# Interface changes in a minibinder against a SnoaL-like protein

The target is a SnoaL-like domain-containing protein from Nocardioidaceae.

Target sequence: MAENENKLQAAFDRYAATVEQITASGDWSAFADMFTEDATYSEHAYGDFTGREEIRAWVVRTMTAFPATEMIGFPAAWSVVDAPTNRVICEIRNIMRDPGDGSVHEASNITILTFDEAGNLIREEDVYNPQKFADMTRDWCRVAAAHGTLSDTGHQMLAALGG

Starting binder: MNLNDKQYAEVLFLTQMLLMALYSIQGRNQQAKGGKVTLDEAKEKLIKEIKEADVKLSDDLISIVKNSKSSNEILEKLTQFMRELIRDPGASR

Predicted starting complex, target first:
Amino acid sequence: MAENENKLQAAFDRYAATVEQITASGDWSAFADMFTEDATYSEHAYGDFTGREEIRAWVVRTMTAFPATEMIGFPAAWSVVDAPTNRVICEIRNIMRDPGDGSVHEASNITILTFDEAGNLIREEDVYNPQKFADMTRDWCRVAAAHGTLSDTGHQMLAALGG
Amino acid sequence: MNLNDKQYAEVLFLTQMLLMALYSIQGRNQQAKGGKVTLDEAKEKLIKEIKEADVKLSDDLISIVKNSKSSNEILEKLTQFMRELIRDPGASR
């Protein structure tokens, strides 16, 4: 009981540390290396991915495109170990860079990580309110535009979201 | 479909942008501030964005939006379109 909880806590700590390292380096291809070859990933807005290489393609493509390229961190706000099911549940903050006035813009998702008996990551499930992410993006873009820090891609997104 | 890296990035971004715009409309309608955005108004907005972007597969995206009978159907079909782009990383390589 306590040994399994400690193992899951250690596995989650490795997950969180790896995400921090990848965020700093920009090497999102390495994210999928945390998963087993047959792992699954359920993303609320974009659907389900099966296998490490589908997960890699998804993560690389989305994390190297706007608005993710403007995010500076994905720390866990909290986590809970569910030892009987080999899971860790956490809230992940998605934090935008300062748009120019010191304001903080972020939106959160709940992440459910499932591990096998050996402690390998076999599933991730992300759950969130997509309207909150759209609203955060629009609000951030408005401030960035007002301060002259919004990219051309950001201006296109702002126009689509109602200016 | 055979997209080069630039075309792929353009289609991916446009599709993500359309999804975010539709989610923003849904959030506005749930808050009931002011008049609600109708399906026809949402379609008109999305089609305008697709035409302005004028990228590879824009006609496919216009067809999805035009032929859908609800905003949820648009979300489902755009999500599936996105998944197909992501799952076939070698289609244009």

All structures are computer models, and the effects on binding are predicted from them rather than measured.

## Helices 1 and 4 near target R61 and Y46

The first step makes L12K in helix 1 of the starting binder, which serves as the reference. Binder L12 rests against target R61. The change is predicted to be strongly deleterious and is not kept. The variant cannot be placed reliably on the target, so its contacts are unknown, although repulsion between lysine and R61 is a plausible cause.

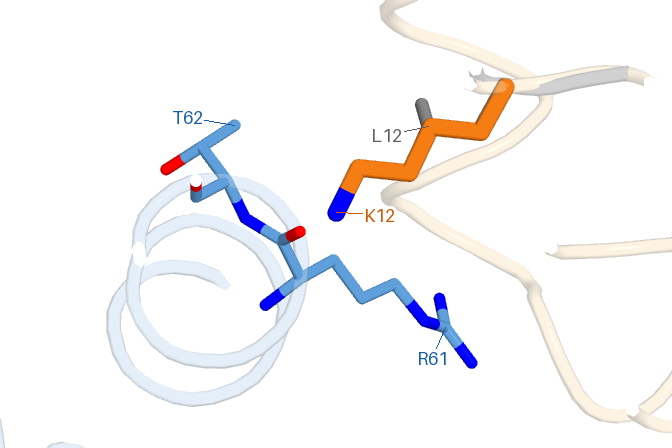
Binder L12K overlaid on the reference pose, with the old side chain in gray, the new one in orange, and target R61 and T62 in blue. Throughout, dashed lines are the polar contacts of just the one model drawn; a bond that most other predictions lack is treated as absent in the text.

The next step combines Q26S, G27P and M82Q. Binder Q26 and G27 only graze target Q131, while M82, in helix 4, lies against target Y46. The set is predicted to impair binding and is dropped. Neither S26 nor P27 holds a lasting contact, but Q82 hydrogen-bonds to Y46, and binder N29 does so to Q131. Proline may strain helix 1, or glutamine may suit the aromatic ring less than methionine; the step cannot separate these effects.

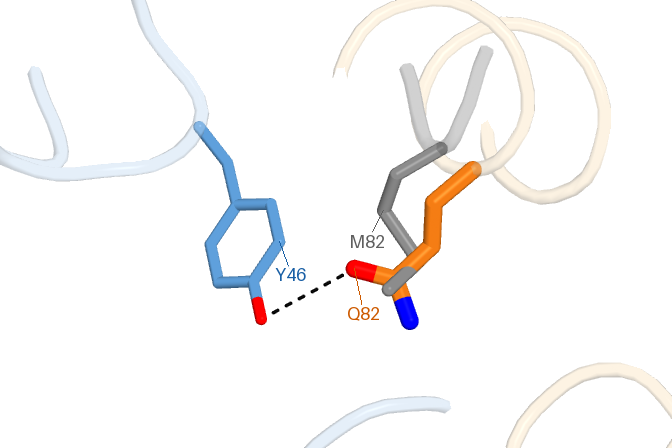
Binder M82Q beside target Y46.

M17F, E49I and I86D are then made together. Binder M17 contacts target Q156, M157 and A160, binder E49 also meets A160, and binder I86 sits against target F49, A57 and W58. The result is a large predicted loss, and the reference stands. No dependable bound arrangement emerges. Placing a charge against the aromatic patch is probably costly, though the other changes may contribute.

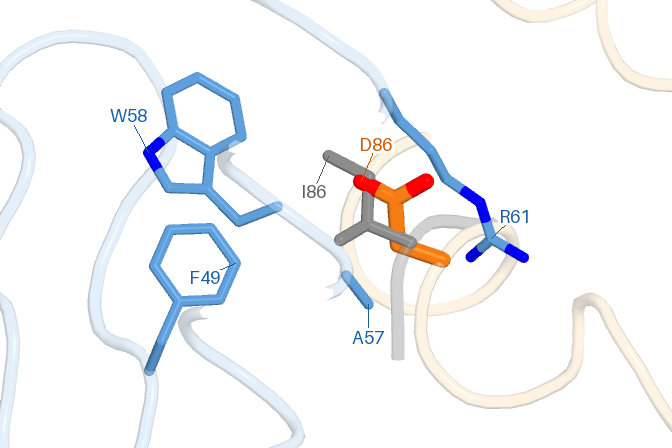
Binder I86D overlaid on the reference pose, with target F49, A57, W58 and R61.

L19M alters a helix 1 residue that leans on target Y46. It is predicted to be beneficial, and this variant becomes the reference. Methionine touches the same tyrosine, so the contacts alone do not explain the gain; its flexible, unbranched chain may fit the ring more closely.

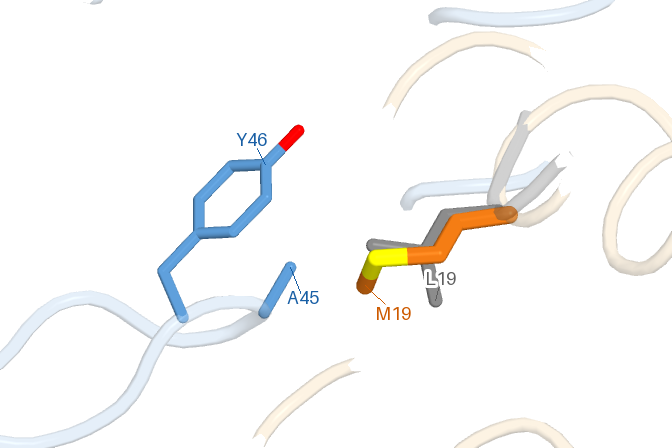
Binder L19M with target A45 and Y46.

## Helix 1 against the target's C-terminal helices

Y23I replaces a binder tyrosine that covers target P130 and Q131. The change is predicted to be deleterious, so tyrosine stays. Isoleucine retains both partners, while binder R87, in helix 4, stops packing against target E54. A short, β-branched side chain may span this surface less well.

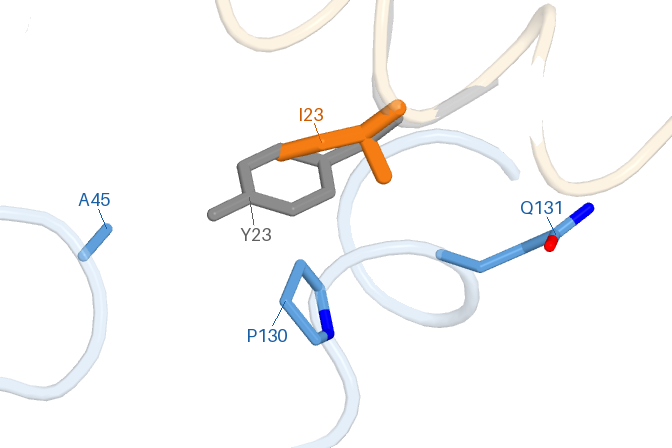
Binder Y23I with target A45, P130 and Q131.

M20Q changes a binder methionine nestled among target A134, T137, M157 and L161. A large predicted loss follows, and the change is discarded. Glutamine keeps only M157, and more distant contacts also disappear, including binder F13 with target F66 and binder R83 with target Y46. The likely reason is that a polar amide, despite its similar size, is poorly accommodated in this mostly nonpolar pocket.

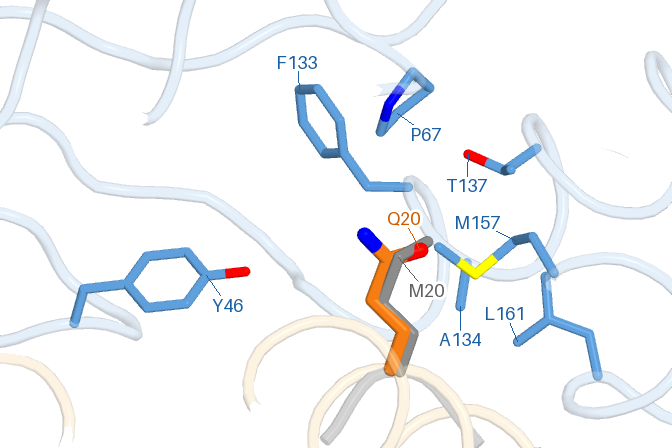
Binder M20Q among target residues including A134, T137, M157 and L161.

## Around target Y46, A160 and R61

T79A shortens a helix 4 threonine that contacts target Y46 and hydrogen-bonds to the backbone of target A45. This is predicted to improve binding greatly, and it joins L19M in the reference. Alanine gives up the hydrogen bond but still meets Y46. Binder M19 and Y23 now reach A45, although binder M20 loses target A134. The smaller side chain probably lets the helices settle closer around A45 and Y46, which can outweigh a hydrogen bond.

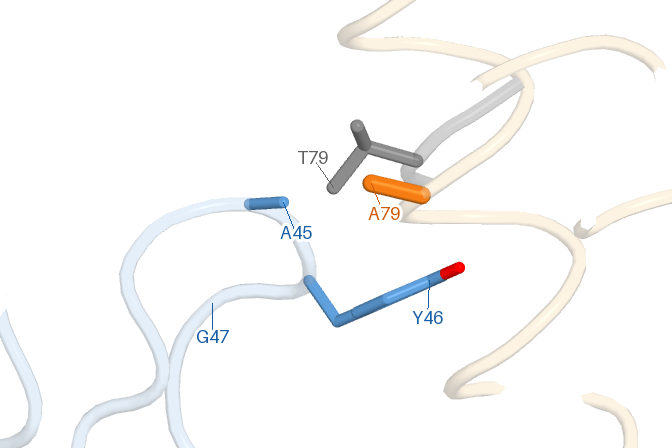
Binder T79A with target A45, Y46 and G47.

E49R reverses the charge of a helix 2 residue lying against target A160. Its predicted effect is neutral, and it is not adopted. Arginine shifts to target A159 and bonds to its backbone, while binder K45 loses its hydrogen bond to the A160 backbone. One interaction may simply offset the other.

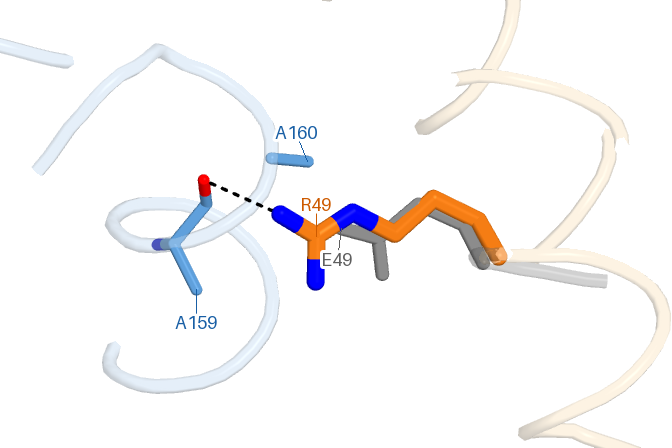
Binder E49R with target A159 and A160.

Y8R, R28E and E49K come as a set. Binder Y8 rests on target R61, and binder E49 on target A160; binder R28 bonds to the backbone of target L161 and lies near the similarly charged target R138. Together the changes are predicted to be neutral, leaving the reference unchanged. R8 has no persistent partner, E28 only brushes R138, and K49 keeps A160, while binder K45 again loses its backbone bond. Relief of repulsion at R138 might balance the lost contacts.

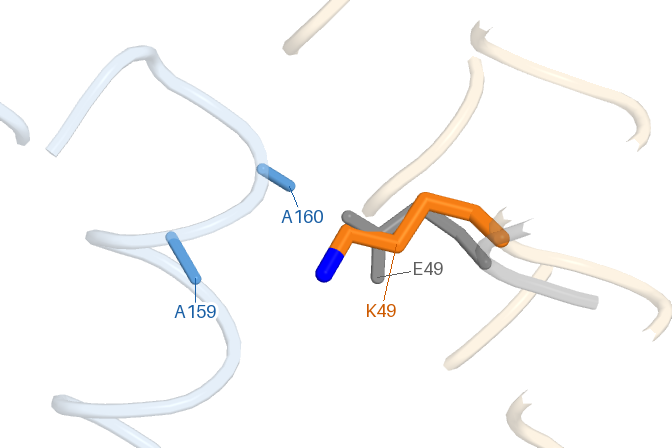
Binder E49K with target A159 and A160.

Another step joins Y8R with L12H and M19R. In the reference, binder Y8 and L12 both touch target R61, and binder M19 contacts target A45 and Y46. The combination is predicted to impair binding severely and is set aside. R8 brings a positive charge near R61, H12 still touches R61, and R19 keeps its partners while bonding to the A45 backbone. Binder Y23 loses A45. Repulsion and partial burial of the R19 charge are both possible causes, but neither is isolated.

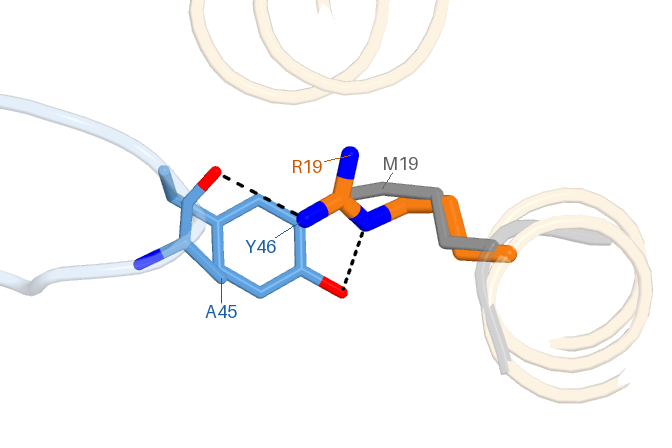
Binder M19R with target A45 and Y46.

E49Q removes the charge from the binder glutamate next to target A160. Neither gain nor loss is predicted, and glutamate remains. Glutamine keeps the contact, but binder K45 loses its bond to A160 and binder F13 loses target Q156. With the arginine and lysine variants, this suggests that charge at position 49 matters little.

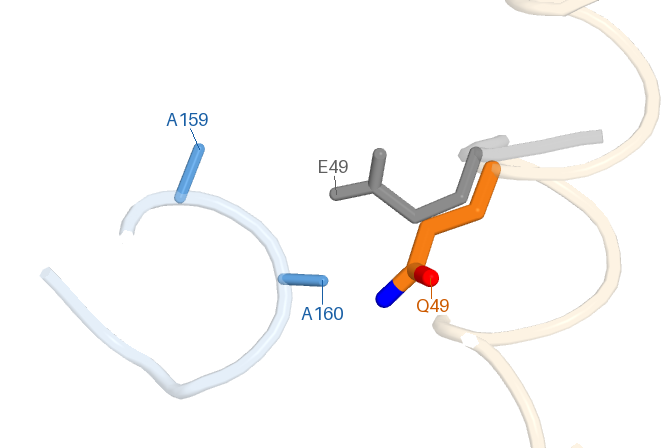
Binder E49Q with target A159 and A160.

## The target strand and its flanking helices

R83Y replaces a helix 4 arginine that runs along target Y46, G47 and F49 and hydrogen-bonds to the Y46 backbone. The outcome is a predicted loss, so arginine is retained. Tyrosine contacts only F49, although binder M20 regains target A134. A rigid ring apparently cannot follow the strand and bond to it as the long arginine does.

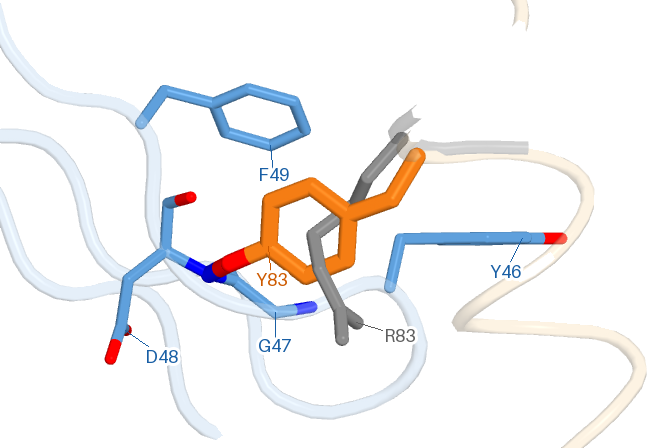
Binder R83Y with target Y46, G47, D48 and F49.

L12Q puts an amide in place of the binder leucine beside target R61. The change is predicted to be neutral and is not carried forward. Glutamine maintains the contact and adds a hydrogen bond to the R61 backbone, and binder M20 again reaches target A134. Polarity thus seems tolerated here, which points to charge as the problem with lysine.

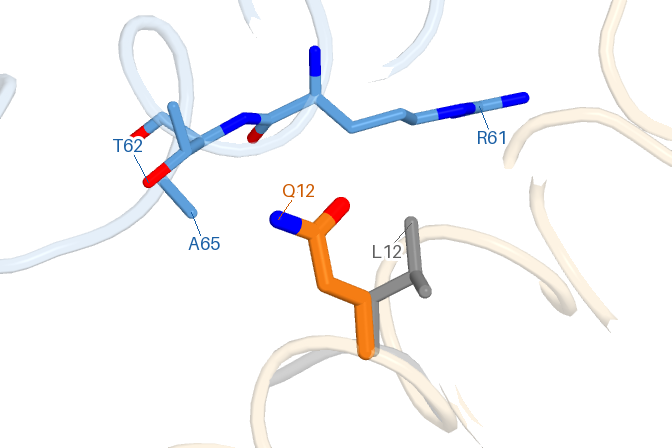
Binder L12Q with target R61, T62 and A65.

L12H is next combined with P89E and G90V. Binder L12 touches target R61, whereas P89 and G90, at the end of helix 4, have no stable target contacts. This yields a predicted gain, and all three changes enter the reference. H12 spreads across target W58, R61 and T62, E89 forms a salt bridge with R61, and V90 meets target E53 and E54. Binder D5 also pairs with R61 and binder M82 reaches W58, while a few contacts lapse, including binder Y23 with target A45. Broader packing and complementary charge probably help, but no single change can take the credit. The result also makes H12 a less likely cause of the earlier loss with Y8R and M19R.

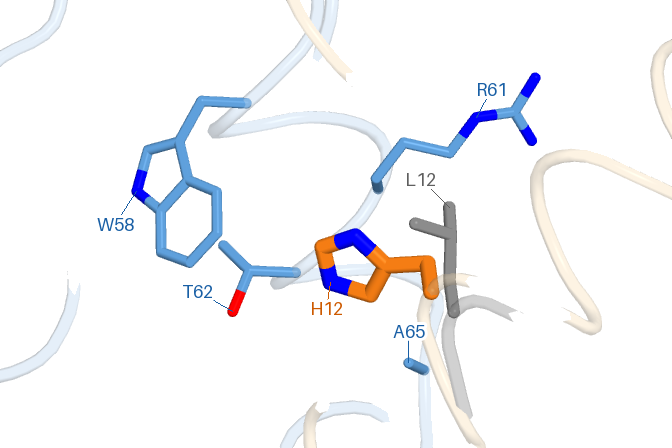
Binder L12H with target W58, R61, T62 and A65.

Y23R changes the binder tyrosine lying over target P130 and Q131. Predicted binding is essentially unchanged, and the reference keeps tyrosine. Arginine contacts only P130, yet is tolerated where isoleucine, which kept both partners, is not. The contacts do not account for this difference; arginine's reach or greater helix propensity might.

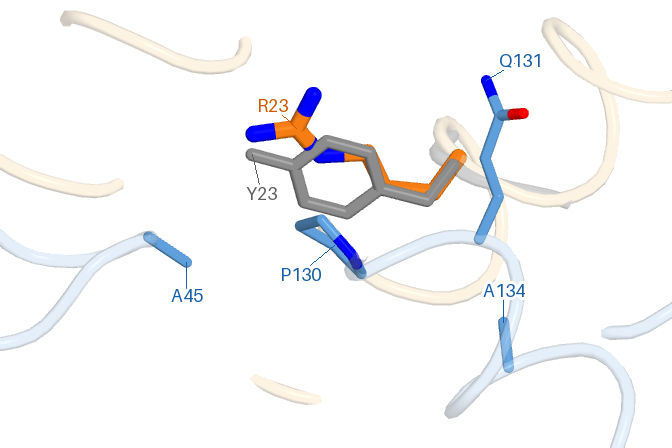
Binder Y23R with target A45, P130, Q131 and A134.

## The whole interface

The best design carries L12H, L19M, T79A, P89E and G90V. It shows a large predicted gain over the start, and its interface is modelled with confidence.

Final binder: MNLNDKQYAEVHFLTQMLMMALYSIQGRNQQAKGGKVTLDEAKEKLIKEIKEADVKLSDDLISIVKNSKSSNEILEKLAQFMRELIRDEVASR

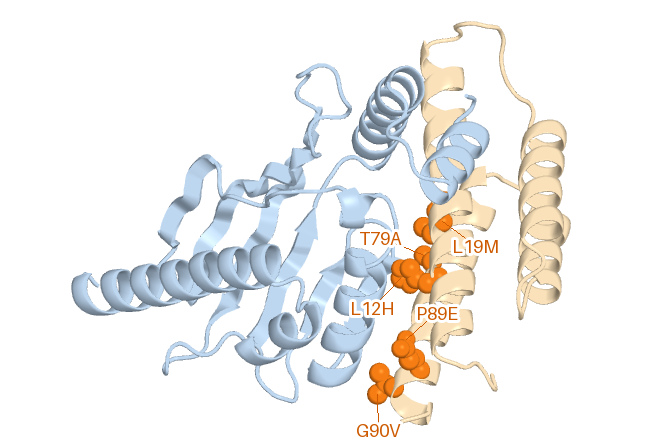
The final complex, with the target in pale blue, the binder in pale orange, and side chains that differ from the start as orange spheres.

The predictions favor a binder whose helices 1 and 4 present a largely nonpolar face. Around target Y46, they prefer methionine at binder position 19, a small alanine at 79 and an arginine at 83 that follows the strand. Binder M20 fills the pocket by target M157, supported by binder F13 and M17. Nonpolar residues at binder positions 82 and 86 also appear suitable, though that evidence comes from combined changes.

Near target R61, the favored arrangement has histidine at binder position 12 and acidic residues at 5 and 89, with valine at 90 extending the packing. Binder position 49 accepts varied polar side chains, and 23 accepts tyrosine or arginine. The predictions argue against lysine at 12, glutamine at 20, isoleucine at 23, tyrosine at 83 and, less certainly, charges at 19 or 86 and proline at 27.